# Refining a minibinder against a bacterial Dabb family protein

The starting design is an 85-residue helical minibinder, and its target is a bacterial Dabb family protein. Every structure and binding outcome here is a computed prediction, and none has been measured in the laboratory.

Target sequence: MLSHIVVFWLKDDLSDAQRSAFRKGLESLKAIESTRGVYIGAPAKTGDRPVIDKSYSIALTVLFETVPDLDAYQVHPVHQSFVKQFGPYWSQVLIYDYE

Starting design: QLRLSRQARNAAVRFARRFGIDFDDDDFGNPAAIRRLARFAFDYTLRIFGGDEDEAREFERSIGENFGADDELEVAIRILAIFEV

Modelled complex:
Amino acid sequence: MLSHIVVFWLKDDLSDAQRSAFRKGLESLKAIESTRGVYIGAPAKTGDRPVIDKSYSIALTVLFETVPDLDAYQVHPVHQSFVKQFGPYWSQVLIYDYE
Amino acid sequence: QLRLSRQARNAAVRFARRFGIDFDDDDFGNPAAIRRLARFAFDYTLRIFGGDEDEAREFERSIGENFGADDELEVAIRILAIFEV
Repeated sequence: MLSHIVVFWLKDDLSDAQRSAFRKGLESLKAIESTRGVYIGAPAKTGDRPVIDKSYSIALTVLFETVPDLDAYQVHPVHQSFVKQFGPYWSQVLIYDYE
Repeated sequence: QLRLSRQARNAAVRFARRFGIDFDDDDFGNPAAIRRLARFAFDYTLRIFGGDEDEAREFERSIGENFGADDELEVAIRILAIFEV
């Protein structure tokens, strides 16, 4: 099982409507059949400790069985539409891939 | 010369590996390797926009603005991180 973790910092000047649209754009990725799970969330209320980074806006977790499944996801038309529309919305992104 | 974060560099290497482009972390000191990767990044962006060069260039400009990047090569590399999400 491959875990693909994406942490987004959205631009400070986005409206609430734009932030909502971004979240809905991430939800659209659930239609991509090569995934085994797609999960979206904001920083959780798990307490404030120095090791817990809550500075990001929203995070995406995608599970795959194989690397070819991740490759299929990243070239899928739904994914391409997402990055076309929403790529300009973030000022920083971090990606962690692990298995 | 490029001022790229570790994460942007890692995203570029992952993108190159996915498409069979010979590029690794040591190549960030090689201008020719960077230009080849940047050209591929724009060609890929152009395909995503259906060959519409005006839209692809506007996307590239918008990404450069978001990261405060003036260097065309830096913008091209940062675009690869967008496609890695």

The binder's last residue, V85, nestles among target V6, F8, F82 and W90, while nearby I82 lies against target V83, G87 and W90. Helix 4 covers target P88, and helix 3 brings I48 and F49 against target K84. In helix 1, Q7 meets target L94, and R18 reaches target D71 and Q74.

Each candidate is made from the incumbent, the best design so far, and compared with it. All changes are in the binder, and target residues are labelled as such.

## R18H and F49W

The predicted verdict on the R18H and F49W candidate is a greatly impaired binder. R18 rests against target D71 and hydrogen-bonds to target Q74, whereas the shorter histidine holds no lasting contact. W49 meets target K84 as phenylalanine does. Lost reach is a plausible cause, but the tryptophan may contribute.

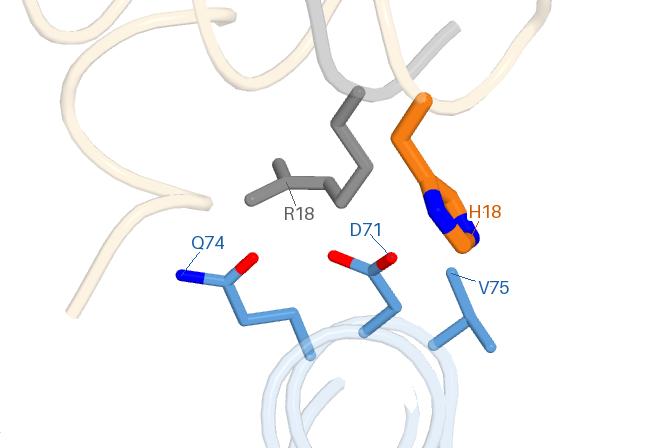
R18H beside target D71, Q74 and V75, with the old side chain in gray, the new one in orange and target residues in blue. Dashes in these pictures mark polar contacts in a single prediction; the discussion ignores those that don't recur across predictions.

## R18A

R18A appears to impair predicted binding. Alanine reaches neither target D71 nor Q74. Because this change comes alone, it suggests that arginine's long, positively charged side chain is useful beside this acidic, polar patch.

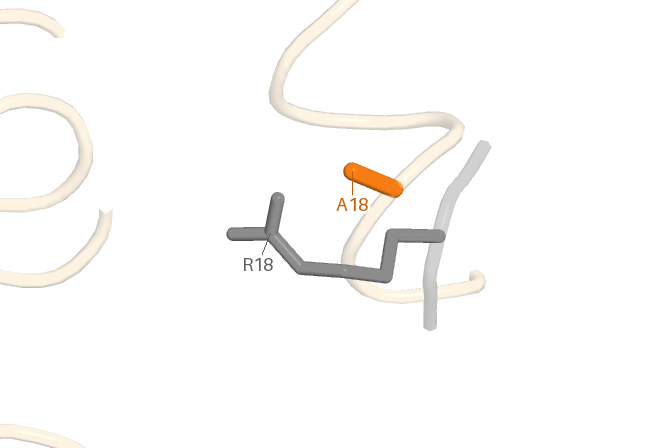
R18A, with the old binder laid onto the new pose and no target residue near enough to draw.

## Q7F and I48Q

When Q7F and I48Q enter the incumbent, modelled binding is sharply weakened. F7 gives up glutamine's contact with target L94 and only grazes target V93. Q48 trades packing against target Q80 and K84 for a backbone hydrogen bond to the latter. Packing is lost at both sites, so either change could be responsible.

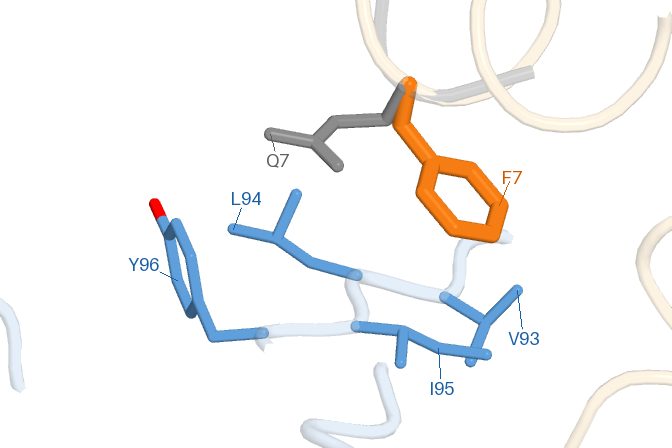
Q7F beside target V93, L94, I95 and Y96.

## V85L

V85L greatly weakens predicted binding. The terminal residue keeps its backbone hydrogen bonds to target H4 and Y73 and still meets target F8 and W90, but loses target V6 and F82. Leucine is longer and branches farther from the backbone, so this hydrophobic pocket seems to select for shape.

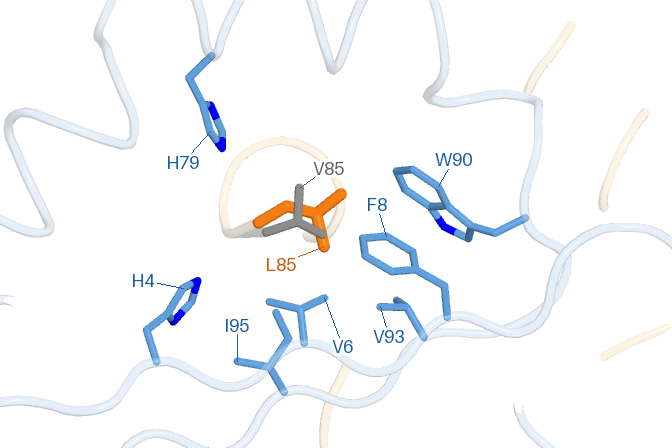
V85L among target H4, V6, F8 and W90.

## F67Y and V85D

If F67Y and V85D are introduced, the computed verdict is severe impairment. Y67, in helix 4, stays against target S91 and adds a hydrogen bond to target W90. D85 keeps its backbone bonds but loses target V6, F8 and F82. Placing a charged side chain in a hydrophobic pocket is the likelier cost, although the pairing leaves that unproven.

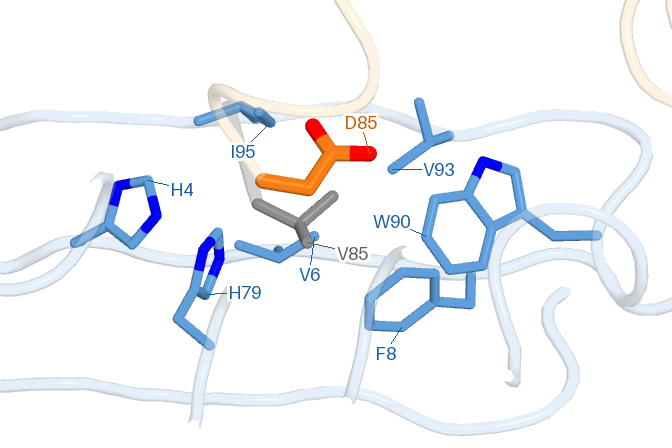
V85D among target V6, F8, H79 and W90.

## Q7H and A81K

Following Q7H and A81K, the binder is expected to hold the target less tightly. H7 still lies against target L94. In helix 5, A81 only brushes target I95, while K81 rests on target V93 and hydrogen-bonds to its backbone. Elsewhere, R18 gains a salt bridge to target D71 and F19 loses target V75. These contacts do not readily explain the decline.

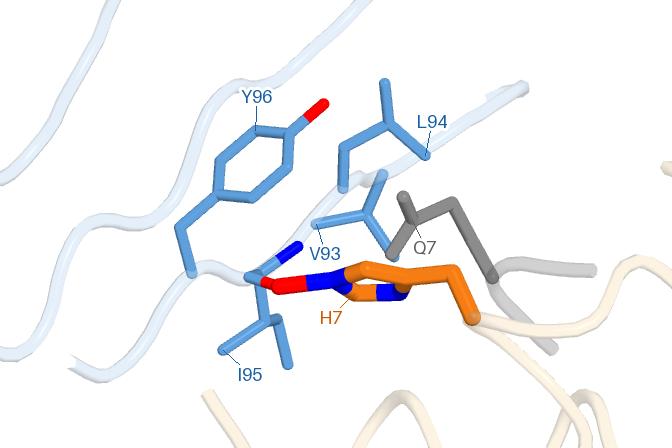
Q7H beside target V93, L94, I95 and Y96.

## E84D

For the E84D candidate, the prediction is a roughly equivalent binder. At the end of helix 5, E84 makes backbone hydrogen bonds to target H4 and Q74. Aspartate loses the first, but adds a side-chain bond to target Q74 and touches target I95. The gains and losses may cancel, and the incumbent stays.

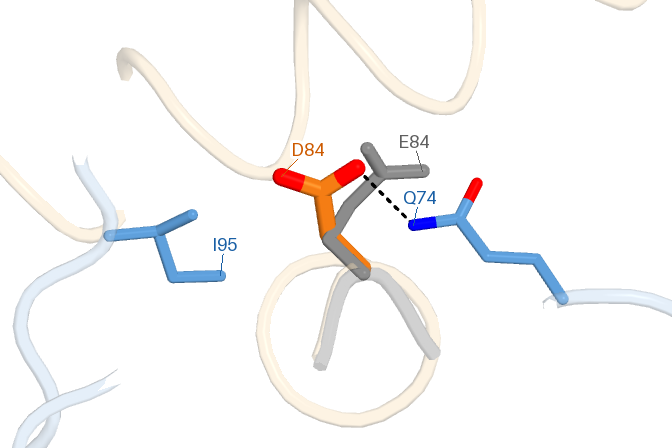
E84D beside target Q74 and I95.

## Q7F and F49Q

Q7F with F49Q appears to impair modelled binding severely. This time F7 keeps the contact with target L94, but Q49 scarcely reaches target K84. A phenyl ring can lie along the hydrocarbon stem of a lysine, a role that probably suits polar glutamine less well, though Q7F may share the blame.

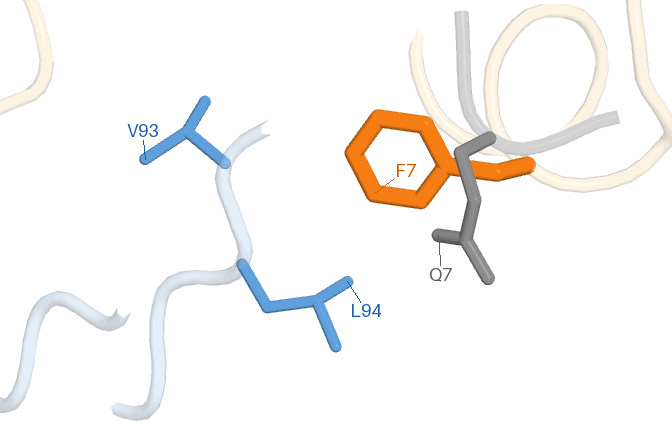
Q7F beside target V93 and L94, with the old binder laid onto the new pose.

## Y44E

When Y44E enters the incumbent, predicted binding is weakened. Y44, in helix 3, only skims target Q74, V75 and Q80. Glutamate makes no lasting contact, and F19 loses its packing against target V75. The ring may help support this edge of the interface despite its light touch.

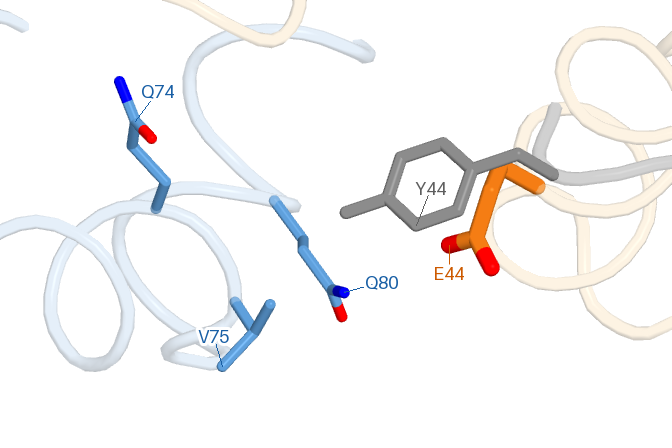
Y44E near target Q74, V75 and Q80.

## I63F

I63F strongly weakens computed binding. This helix 4 position keeps target P88 and gains target G87, but I82 loses its own contact with that glycine and F19 loses target V75. The larger ring may crowd its neighbours and disturb the fit.

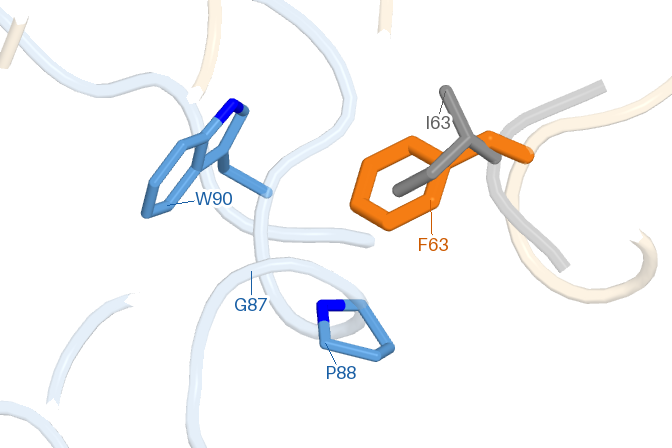
I63F beside target G87, P88 and W90.

## I82H

If I82H is introduced, the predicted verdict is a large improvement. Isoleucine, in helix 5, offers only nonpolar contact with target V83, G87 and W90. Histidine gives up the valine, stays against the other two, and hydrogen-bonds to both the backbone of target G87 and the side chain of target W90.

Its ring can donate and accept hydrogen bonds, so it probably satisfies polar groups that isoleucine merely covers. Nearby, F59 picks up target V83 and F67 picks up target W90. This candidate becomes the incumbent.

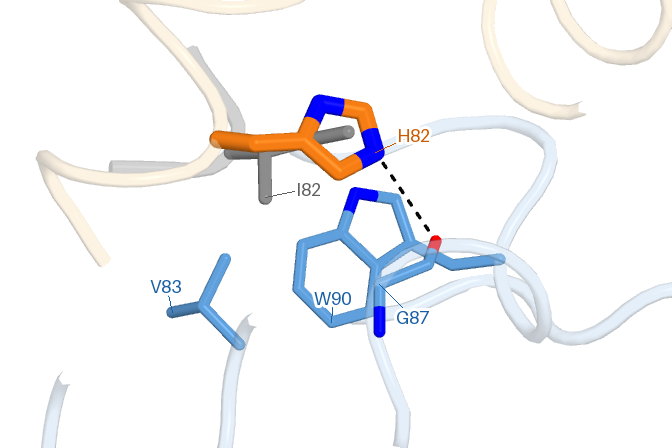
I82H beside target V83, G87 and W90.

## F49Y and H82L

Following F49Y and H82L, the binder is expected to bind far less tightly. Y49 preserves the contact with target K84. L82 packs much as the original isoleucine does and forfeits both of histidine's hydrogen bonds. This fits the idea that those bonds matter, though an effect of the tyrosine cannot be excluded. H82 stays.

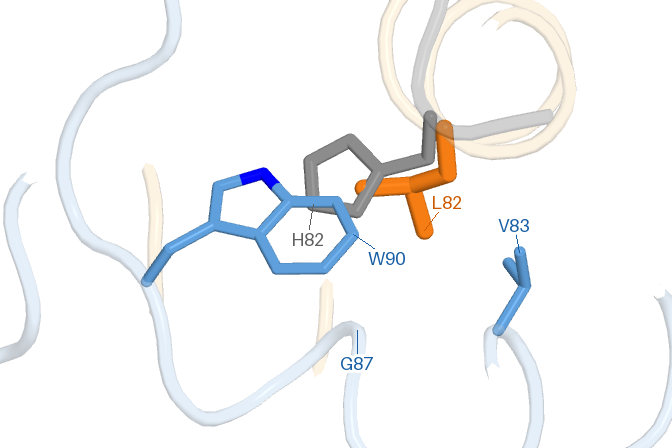
H82L beside target V83, G87 and W90.

## S62Q and E84A

The modelled verdict on the S62Q and E84A candidate is an improved binder. Q62, in helix 4, lies against target P88 as serine does. A84 keeps the backbone hydrogen bond to target Q74 but loses the one to target H4, while R18 gains a bond to the backbone of target D71. The contacts offer no clear explanation, and neither change can be credited alone. Both join H82 in the new incumbent.

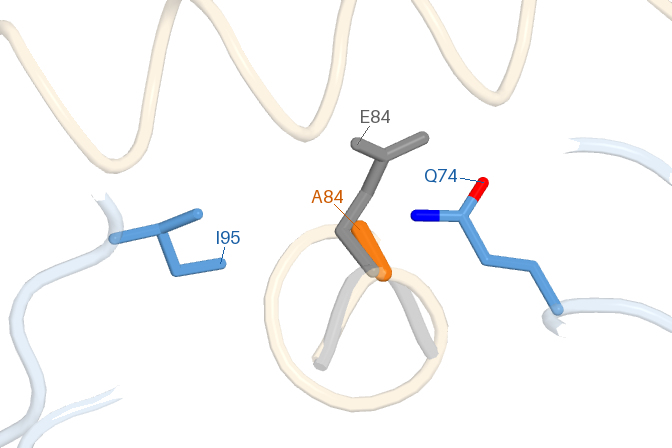
E84A beside target Q74 and I95.

## Q7W and F19T

Q7W with F19T appears to impair predicted binding greatly. In the incumbent, Q7 touches target L94 and hydrogen-bonds to the backbone of target I95. Tryptophan merely brushes target I95 and D97, and neighbouring L4 loses target Q92. T19 drops a faint contact with target V75. A bulky ring may fit poorly along the target's strand, but its effect is not isolated.

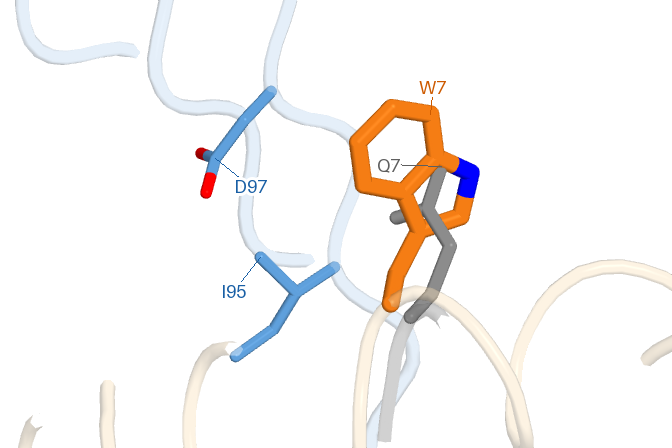
Q7W near target I95 and D97, with the old binder laid onto the new pose.

## F19N and I48V

When F19N and I48V enter the incumbent, computed binding is essentially unchanged. N19 grazes target V75 as phenylalanine does, and V48 still meets target Q80 and K84, suggesting that a smaller branched side chain suffices. R18 loses its hydrogen bond to target Q74, while F15 gains contact there. Neither change is carried forward.

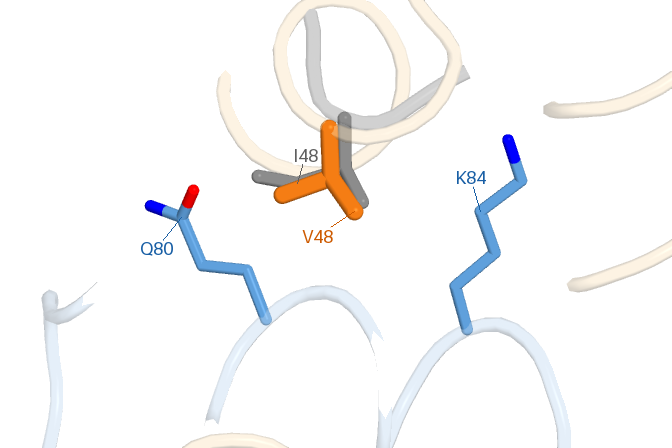
I48V beside target Q80 and K84.

## I48V and F67Y

I48V with F67Y has no appreciable effect on predicted binding. V48 again retains isoleucine's partners. Y67 keeps target S91 and Q92 but loses target W90, whose backbone gains a hydrogen bond from N66. New packing of I63 against target G87 and P88 may also compensate. The incumbent stays.

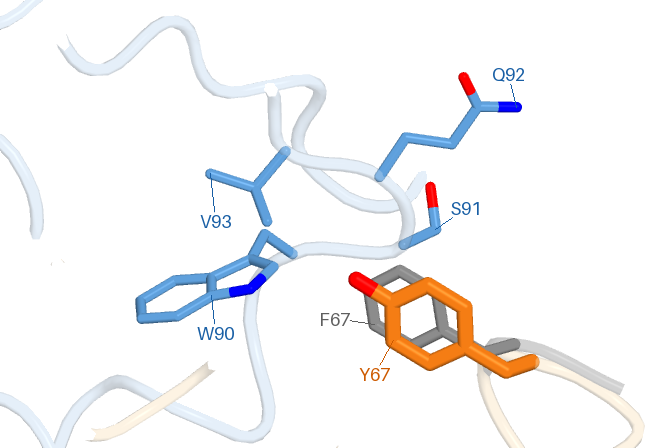
F67Y beside target W90, S91, Q92 and V93.

## The design with S62Q, I82H and E84A

The best design overall carries S62Q, I82H and E84A. It is predicted to bind far better than the start, and its interface is modelled with confidence.

Final design: QLRLSRQARNAAVRFARRFGIDFDDDDFGNPAAIRRLARFAFDYTLRIFGGDEDEAREFERQIGENFGADDELEVAIRILAHFAV

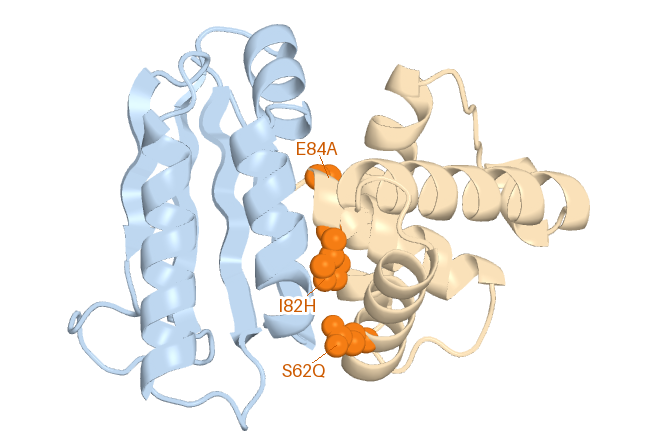
The whole final complex, with the target in pale blue, the binder in pale orange and the side chains changed by S62Q, I82H and E84A as orange spheres.

## What this target wants from a binder

Most clearly, the predictions favor histidine at binder position 82, where it both packs against and hydrogen-bonds to target G87 and W90. They also favor compact valine at 85 in the hydrophobic pocket, arginine at 18 beside target D71, isoleucine at 63 and tyrosine at 44.

Evidence from paired changes is less direct. It favors Q62 together with A84, glutamine at 7 along the target's strand, and phenylalanine at 49 against target K84. Position 48 appears to accept isoleucine or valine, and position 67 phenylalanine or tyrosine.

The predictions argue against extra bulk at 63 or 85 and against shortening R18. More tentatively, they discourage an acidic side chain at 85, rings at 7 and glutamine at 48 or 49. Several candidates gain contacts yet are predicted to bind less well, so each new contact should be weighed against those it displaces.